# Designing a minibinder against ribosomal protein eL30

Our target was eL30, a protein of the large subunit of the eukaryotic ribosome. The site was a mostly helical surface, running from Ala50 to Leu62 and joined by the loop residues Lys64 and Trp109. Every structure and binding effect we will discuss was a computational prediction rather than a measurement.

Here is the target: KVAKKSLESINSRLQLVMKSGKYVLGYKQTLKMIRQGKAKLVILANNCPALRKSEIEYYAMLAKTGVHHYSGNNIELGTACGKYYRVCTLAIIDPGKYYPGESLYSLMWDA

And here is the 68-residue starting binder: SLEEELRREIAYTKRLIDLAIRLVNLVIEEVRRGGDPDEVRRLINIIIGLLRAIVRSIREIKRLEAQQ

In silico complex, binder last:
Amino acid sequence: KVAKKSLESINSRLQLVMKSGKYVLGYKQTLKMIRQGKAKLVILANNCPALRKSEIEYYAMLAKTGVHHYSGNNIELGTACGKYYRVCTLAIIDPGKYYPGESLYSLMWDA
Amino acid sequence: SLEEELRREIAYTKRLIDLAIRLVNLVIEEVRRGGDPDEVRRLINIIIGLLRAIVRSIREIKRLEAQQ
């Protein structure tokens, strides 16, 4: 039961955030939320362009915002978000009623 | 909890350094491609910011160590 929790666990938690939480999708909006201190966690697809990934990581590190490097590409991340389009970056603002603040830390697996 | 705080700060510093190394490699690759000078400048500015953050984090590590 513990073995296959990688993508399935993250995807399930993302779907719960999409249902009841607050989030932004896309590079510009993600950066904006990080800079305003509103982002609790940032998720990056594995095929996010290196410059964009580095910029997000830099600002997130300055803001002490957790960064999760999603193991799937932008198609898989978009699907996990319940979208019919690719999602390269996203920021979680409020994880919602299913994941109080402490549960967000389980999405930060390399902290 | 002071020990936990120190451990977190050390891990944070390591992550900043890892990012700085990756950015240096990106600069090298961009220069080799004959790439856009504006992108090289952005990368260099980020590296400078990272170096400042690393210095601040090392100072915090020393402060925490002095409290033990």
């Amino acid at each position: 039961k513990v073995a296959k929790k990688s993508l399935e666990s993250i995807n399930s938690r993302l779907q719960l955030v999409m249902k009841s939480g607050k989030y932004v999708l896309g590079y510009k909006q993600t950066l904006k939320m990080i800079r305003q201190g509103k982002a609790k966690l940032v998720i990056l697809a594995n095929n996010c362009p290196a410059l964009r990934k580095s910029e997000i990581e830099y600002y997130a590190m300055l803001a002490k915002t957790g960064v999760h490097h999603y193991s799937g590409n932008n198609i898989e991340l978009g699907t996990a978000c319940g979208k019919y389009y690719r999602v390269c970056t996203l920021a979680i603002i409020d994880p919602g009623k299913y994941y109080p603040g402490e549960s967000l830390y389980s999405l930060m697996w390399d902290a | 909890s002071l020990e936990e705080e120190l451990r977190r700060e050390i891990a944070y510093t390591k992550r900043l350094i890892d990012l700085a190394i990756r950015l240096v490699n990106l600069v090298i690759e961009e220069v080799r491609r004959g790439g856009d000078p504006d992108e090289v400048r952005r990368l260099i500015n980020i590296i400078i910011g990272l170096l400042r953050a690393i210095v601040r984090s090392i100072r915090e590590i020393k402060r925490l160590e002095a409290q033990q």

The binder met the site with two helices. From helix 1, Tyr12, Leu16 and Leu19 gathered around target Met61, with Arg22, Leu23 and Leu26 further along. Helix 2 faced target Leu51, Glu55 and Tyr58. A script chose substitutions in the binder, and each variant was compared with the incumbent, the best design up to that point.

## 1. Tyr12→His

We first modeled Tyr12→His, and it appeared to impair binding. On helix 1, the tyrosine had hydrogen-bonded to the backbone of target Met61 and rested against Met61 and Lys64. With histidine, no reliable pose emerged. Its shorter ring probably could not reach that backbone, so we kept the starting design.

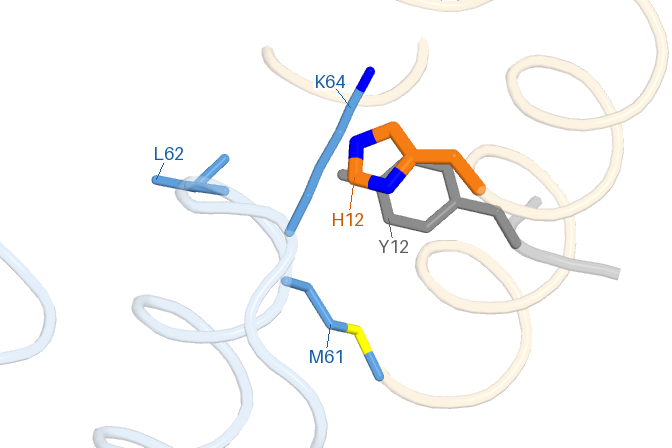
Tyr12→His beside target Met61, Leu62 and Lys64, with the old side chain gray, the new one orange and target residues blue. The close-ups each come from a single predicted structure, whose polar contacts are dashed; the text follows the consensus of the predictions, so the two can differ.

## 2. Leu19→Arg + Leu23→Asn + Ile46→Arg

This triple substitution was expected to weaken the complex. Leu19 had lain against target Ser54, Glu57, Tyr58 and Met61, Leu23 against Ser54, and Ile46, on helix 2, against Glu55 and Tyr58. The variant's placement was uncertain. Making three nonpolar contact residues polar plausibly spoiled the packing, though we could not blame any single one.

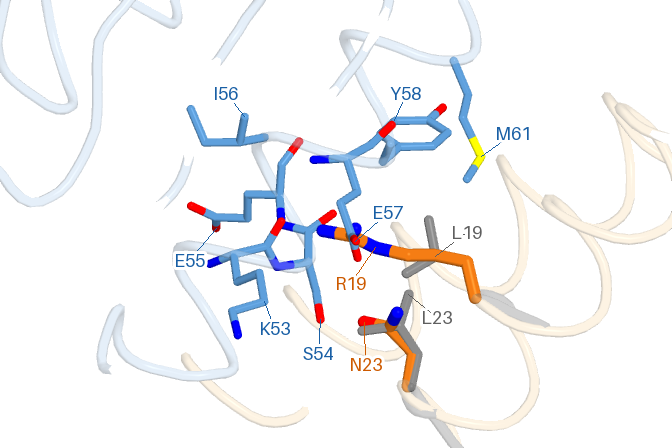
Leu19→Arg + Leu23→Asn, laid onto the earlier design's pose, near target Ser54, Glu57, Tyr58 and Met61.

## 3. Leu16→Pro + Arg42→Lys + Ile46→Trp

Our calculations indicated that these substitutions disfavored complex formation. Leu16 had touched target Met61, Arg42 had formed a salt bridge with Glu55, and Ile46 had contacted Glu55 and Tyr58. No convincing arrangement replaced theirs. Proline disrupts helices, making it a suspect, but it was not tested alone.

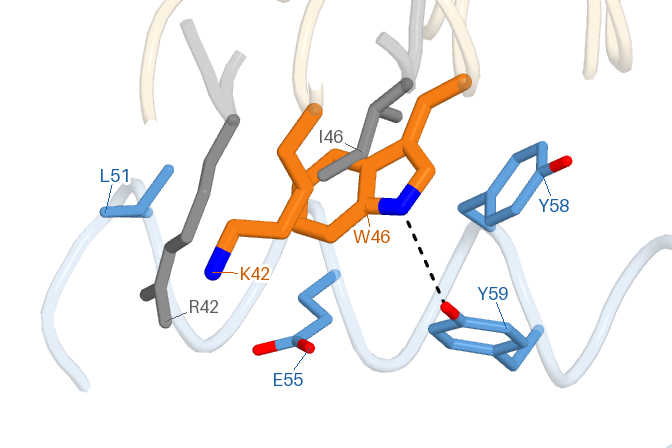
Ile46→Trp + Arg42→Lys near target Leu51, Glu55, Tyr58 and Tyr59.

## 4. Gly49→Glu

The predicted effect of Gly49→Glu on binding was strongly detrimental. This helix 2 glycine had only grazed target Tyr58, yet without it the binder had no dependable pose. A residue with little contact can still matter: glycine may have left room for the target's ring, which a charged side chain would crowd.

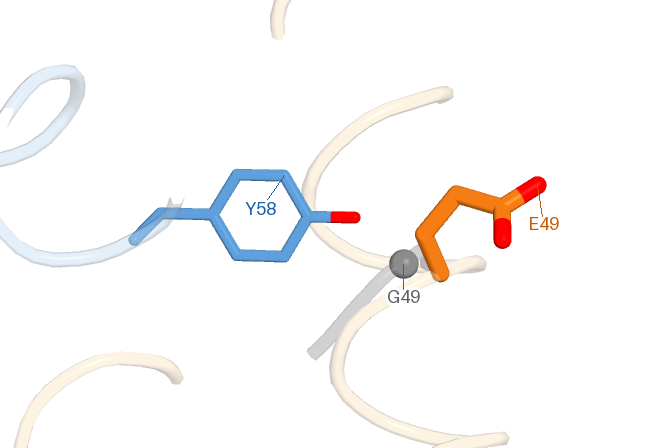
Gly49→Glu beside target Tyr58.

## 5. Leu16→Met + Ile46→Val

Next we modeled Leu16→Met + Ile46→Val, which appeared to impair binding severely. The original residues had covered target Met61, Glu55 and Tyr58, and the variant could not be placed with confidence. Both changes were conservative, but valine is shorter and methionine more flexible, so either might have loosened a close fit.

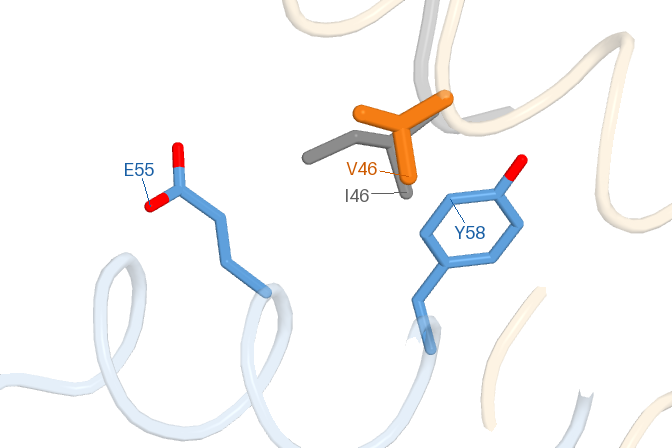
Ile46→Val near target Glu55 and Tyr58.

## 6. Arg22→Lys

Arg22→Lys was expected to weaken the complex. The helix 1 arginine had made a salt bridge with target Glu57, while the lysine variant gave no trustworthy pose. The charge was unchanged, which suggested that arginine's reach or its forked hydrogen-bonding group mattered.

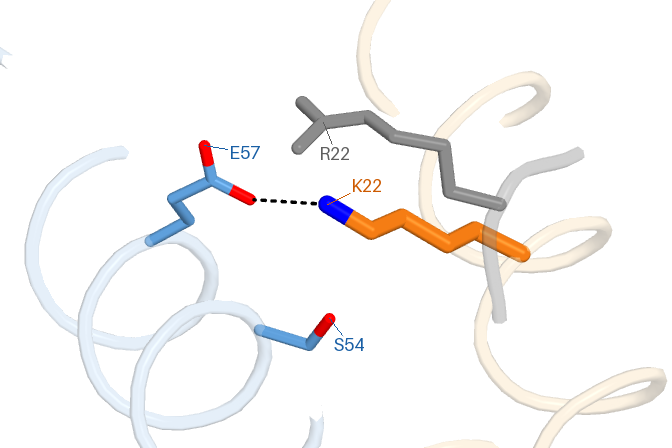
Arg22→Lys near target Ser54 and Glu57.

## 7. Tyr12→Asp

By our calculations, Tyr12→Asp strongly disfavored complex formation. No clear binding geometry remained in place of the tyrosine's contacts with target Met61 and Lys64. Aspartate is short and charged, and presumably could neither cover the methionine nor donate a hydrogen bond to its backbone.

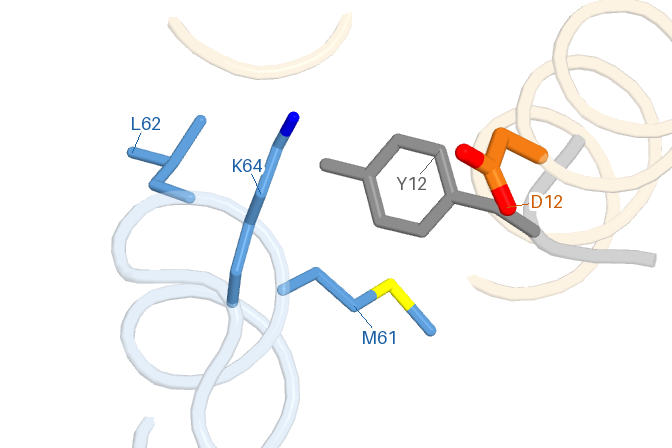
Tyr12→Asp near target Met61, Leu62 and Lys64.

## 8. Tyr12→Phe + Arg15→His + Arg22→Met

The computed effect of this trio on binding was highly unfavorable, and the pose was unresolved. Phenylalanine lacks the hydroxyl available to Tyr12 for bonding to target Met61, and methionine cannot form Arg22's salt bridge with Glu57. Arg15, also on helix 1, had merely brushed target Met61 and Asp110. Losing two polar anchors was a plausible explanation, although the effects were inseparable.

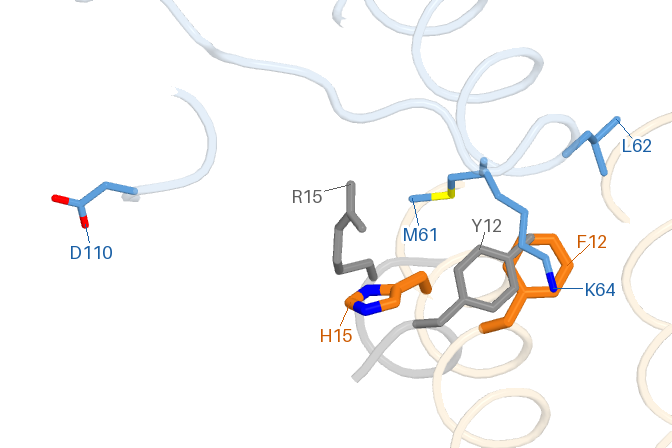
Tyr12→Phe + Arg15→His near target Met61, Leu62, Lys64 and Asp110.

## 9. Leu16→Tyr + Arg42→His + Gly49→Tyr

In the model, these three substitutions appeared to impair binding greatly. Leu16 had met target Met61, Arg42 had paired with Glu55, and Gly49 had skimmed Tyr58. The variant found no credible placement. Two bulky tyrosines may have overfilled the interface, but neither was isolated.

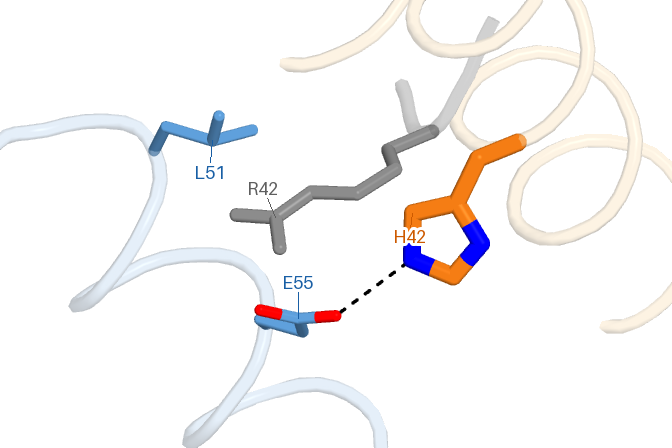
Arg42→His near target Leu51 and Glu55.

## 10. Glu39→Lys + Leu43→Ile

This pair was expected to strengthen the complex. Both helix 2 positions leaned on target Leu51 before and after, so the contacts did not explain the gain. Isoleucine's branching might have fitted better, or lysine's charge might have helped. The variant became the incumbent, carrying both substitutions forward.

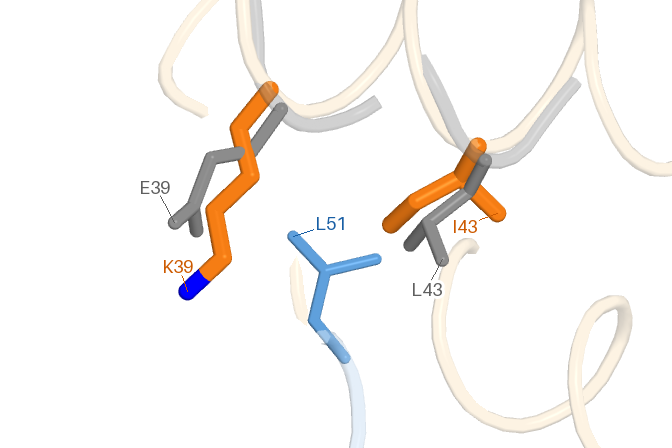
Leu43→Ile + Glu39→Lys beside target Leu51.

## 11. Ile46→Tyr

Our calculations indicated that Ile46→Tyr favored complex formation. The tyrosine kept isoleucine's contacts with target Glu55 and Tyr58, reached Tyr59, and added a hydrogen bond to Glu55. A ring with a polar tip seemed well suited to this partly aromatic, partly acidic patch. Here we could credit a single substitution, and Tyr46 joined the incumbent.

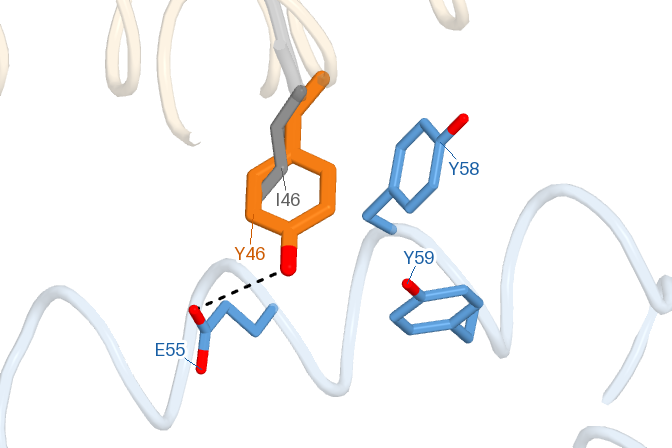
Ile46→Tyr among target Glu55, Tyr58 and Tyr59.

## 12. Arg15→Glu + Leu16→Phe

The predicted effect of this pair on binding was very damaging. In the incumbent, Arg15 lay against target Met61 and Trp109, and Leu16 against Met61. The variant had no well-defined pose. Glutamate may have been a poor partner for the tryptophan ring, or phenylalanine too bulky beside the methionine.

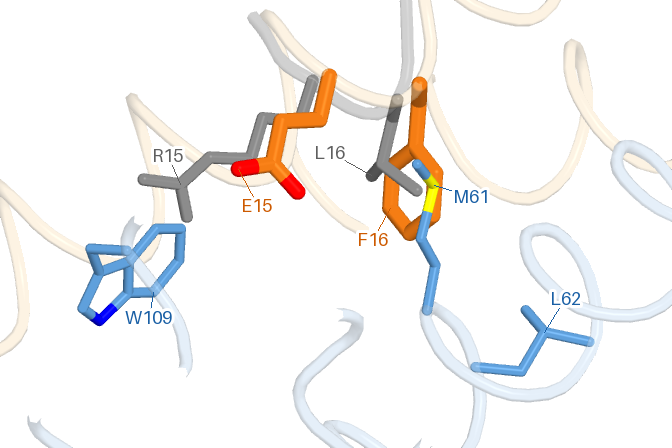
Arg15→Glu + Leu16→Phe near target Met61, Leu62 and Trp109.

## 13. Glu9→Asn + Leu16→Arg

When we modeled Glu9→Asn + Leu16→Arg, binding appeared to suffer. Position 9, on helix 1, lost its faint contact with target Lys64, and Arg16 scarcely reached Met61. Binder Leu19 picked up contact with Met61, but Tyr12 lost both its hydrogen bond and its packing against Met61 and Lys64. We inferred that Leu16 may help seat the neighboring tyrosine, though Asn9 could have contributed to the loss.

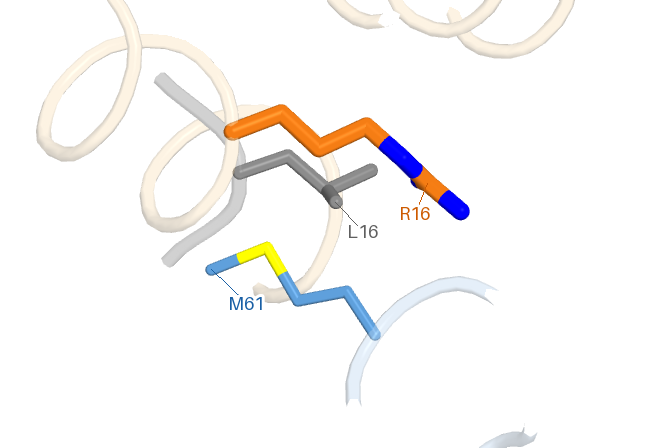
Leu16→Arg beside target Met61.

## 14. Tyr12→Ile + Leu26→His + Gly49→Tyr

This combination was expected to weaken the complex substantially, and its placement was doubtful. It removed Tyr12's hydrogen bond to target Met61, replaced the helix 1 leucine resting on Ala50, and put a ring where glycine had approached Tyr58. Any of these could have been responsible.

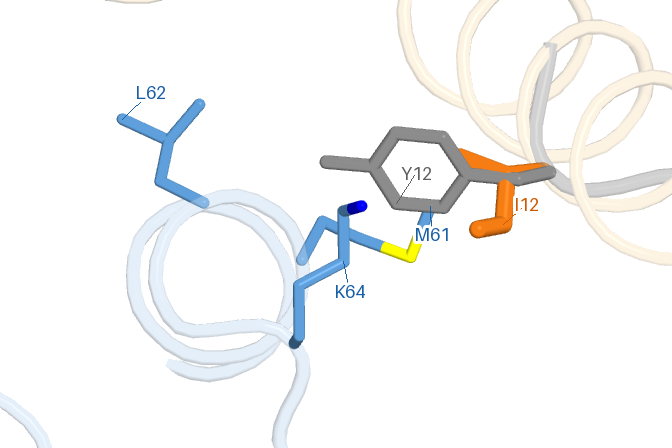
Tyr12→Ile, laid onto the earlier design's pose, near target Met61, Leu62 and Lys64.

## 15. Arg15→Lys + Lys39→Glu + Arg42→Ala

Our calculations indicated that this set favored complex formation. Lys15 kept the contacts with target Met61 and Trp109, and the restored Glu39 still met Leu51. Ala42 gave up the salt bridge with Glu55 and only grazed Leu51.

Elsewhere, binder Tyr12 gained contact with target Trp109, Leu19 with Met61, and Tyr46 with Ser54. Meanwhile, Leu19 left Tyr58, Ile43 left Leu51, and Tyr46 lost its hydrogen bond. The binder seemed to have resettled, with neither polar link to Glu55 indispensable. No single substitution could take the credit, and all three entered the incumbent.

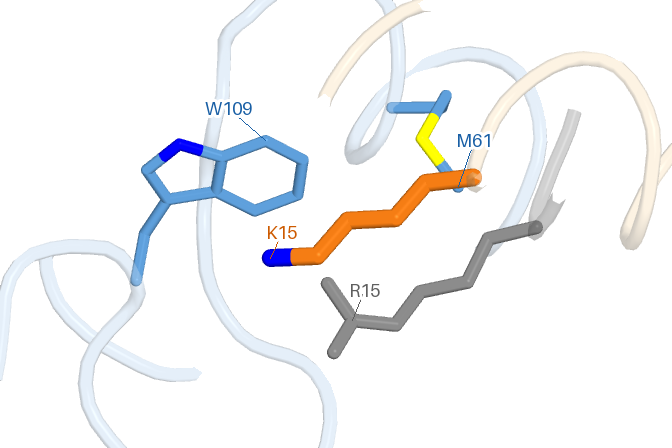
Arg15→Lys beside target Met61 and Trp109.

## 16. Lys15→Arg + Gly49→Glu + Leu51→Ile

The computed effect of these substitutions on binding was strongly detrimental, leaving no reliable pose. Lys15 had rested on target Met61 and Trp109, while the binder's own Leu51, on helix 2, had no consistent target contact. Glu49, facing target Tyr58, was the likeliest cause, since it had been very costly alone.

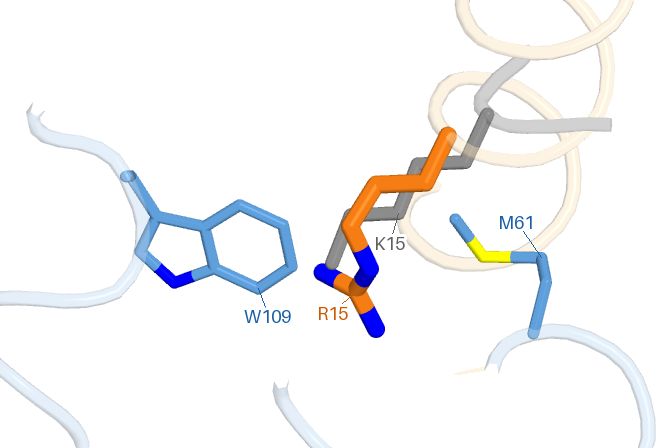
Lys15→Arg near target Met61 and Trp109.

## 17. Glu39→Leu

We then modeled Glu39→Leu, which appeared to impair binding sharply. Both side chains lay against target Leu51, so the contacts offered no explanation. Glutamate and lysine had each served here, hinting that this position suits a long side chain with a charged, water-facing tip.

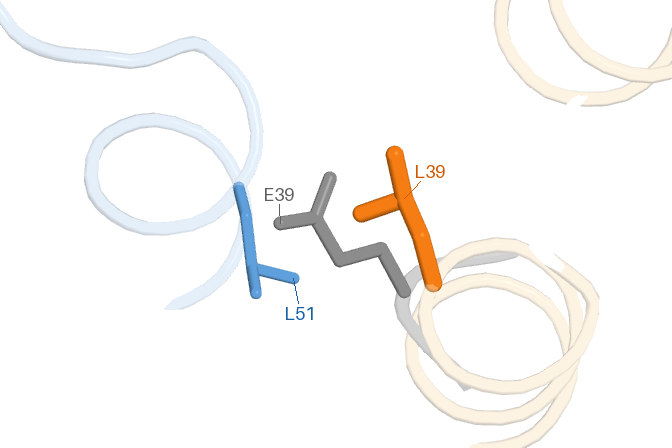
Glu39→Leu beside target Leu51.

## 18. Tyr12→Arg + Lys15→Arg + Gly49→Glu

This variant was expected to weaken the complex greatly, and it could not be confidently positioned. Tyr12 and Lys15 had shared target Met61 and Trp109, and Gly49 had sat beside Tyr58. Losing the tyrosine and introducing Glu49 were both plausible causes, given the earlier single substitutions.

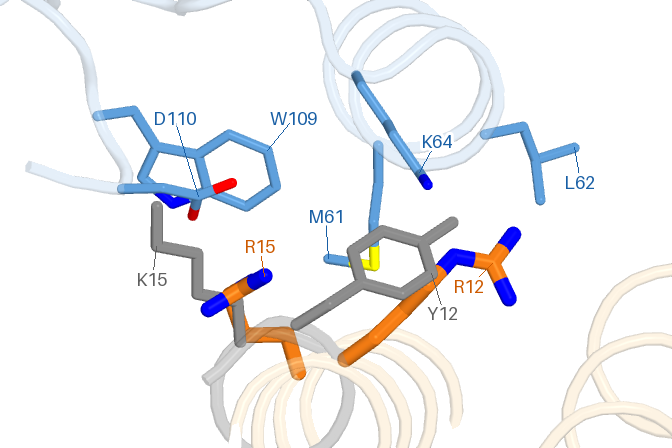
Tyr12→Arg + Lys15→Arg near target Met61, Lys64 and Trp109.

## What this target wants from a binder

The best design overall was variant 15, which differed from the start by Arg15→Lys + Arg42→Ala + Leu43→Ile + Ile46→Tyr. It was predicted to bind far better, with a confidently modeled interface.

Here is its sequence: SLEEELRREIAYTKKLIDLAIRLVNLVIEEVRRGGDPDEVRAIINYIIGLLRAIVRSIREIKRLEAQQ

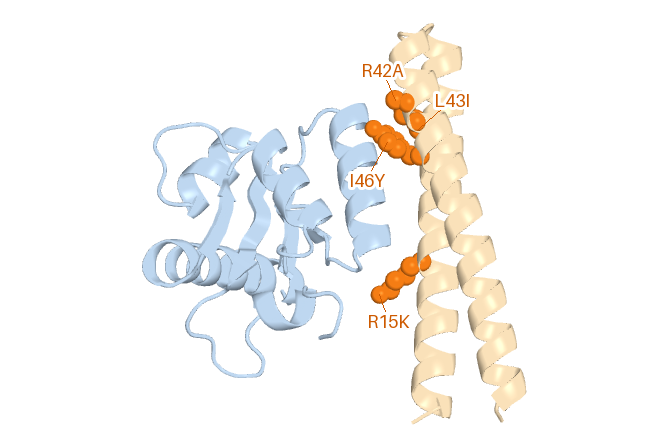
The final complex, with the target pale blue, the binder pale orange and side chains that differ from the start as orange spheres.

On helix 1, the predictions favored a close fit around target Met61. That meant tyrosine at binder position 12 to bond to its backbone, leucines at 16 and 19, and a long, positive side chain at 15 that also met target Trp109. They favored arginine at 22 opposite target Glu57. Leu23 and Leu26 covered target Ser54 and Ala50, although neither was varied alone.

On helix 2, they favored tyrosine at 46 across target Ser54, Glu55 and Tyr58, with Gly49 leaving space and the never-varied Leu50 against Tyr58. Position 39, beside target Leu51, accepted either charge, and position 42 did not need its salt bridge.

The predictions argued against replacing binder Tyr12, exchanging Arg22 for lysine, or putting leucine at 39 or glutamate at 49. Every variant that altered Leu16 also fared worse, though always alongside other changes, so the cautious choice was to keep that leucine.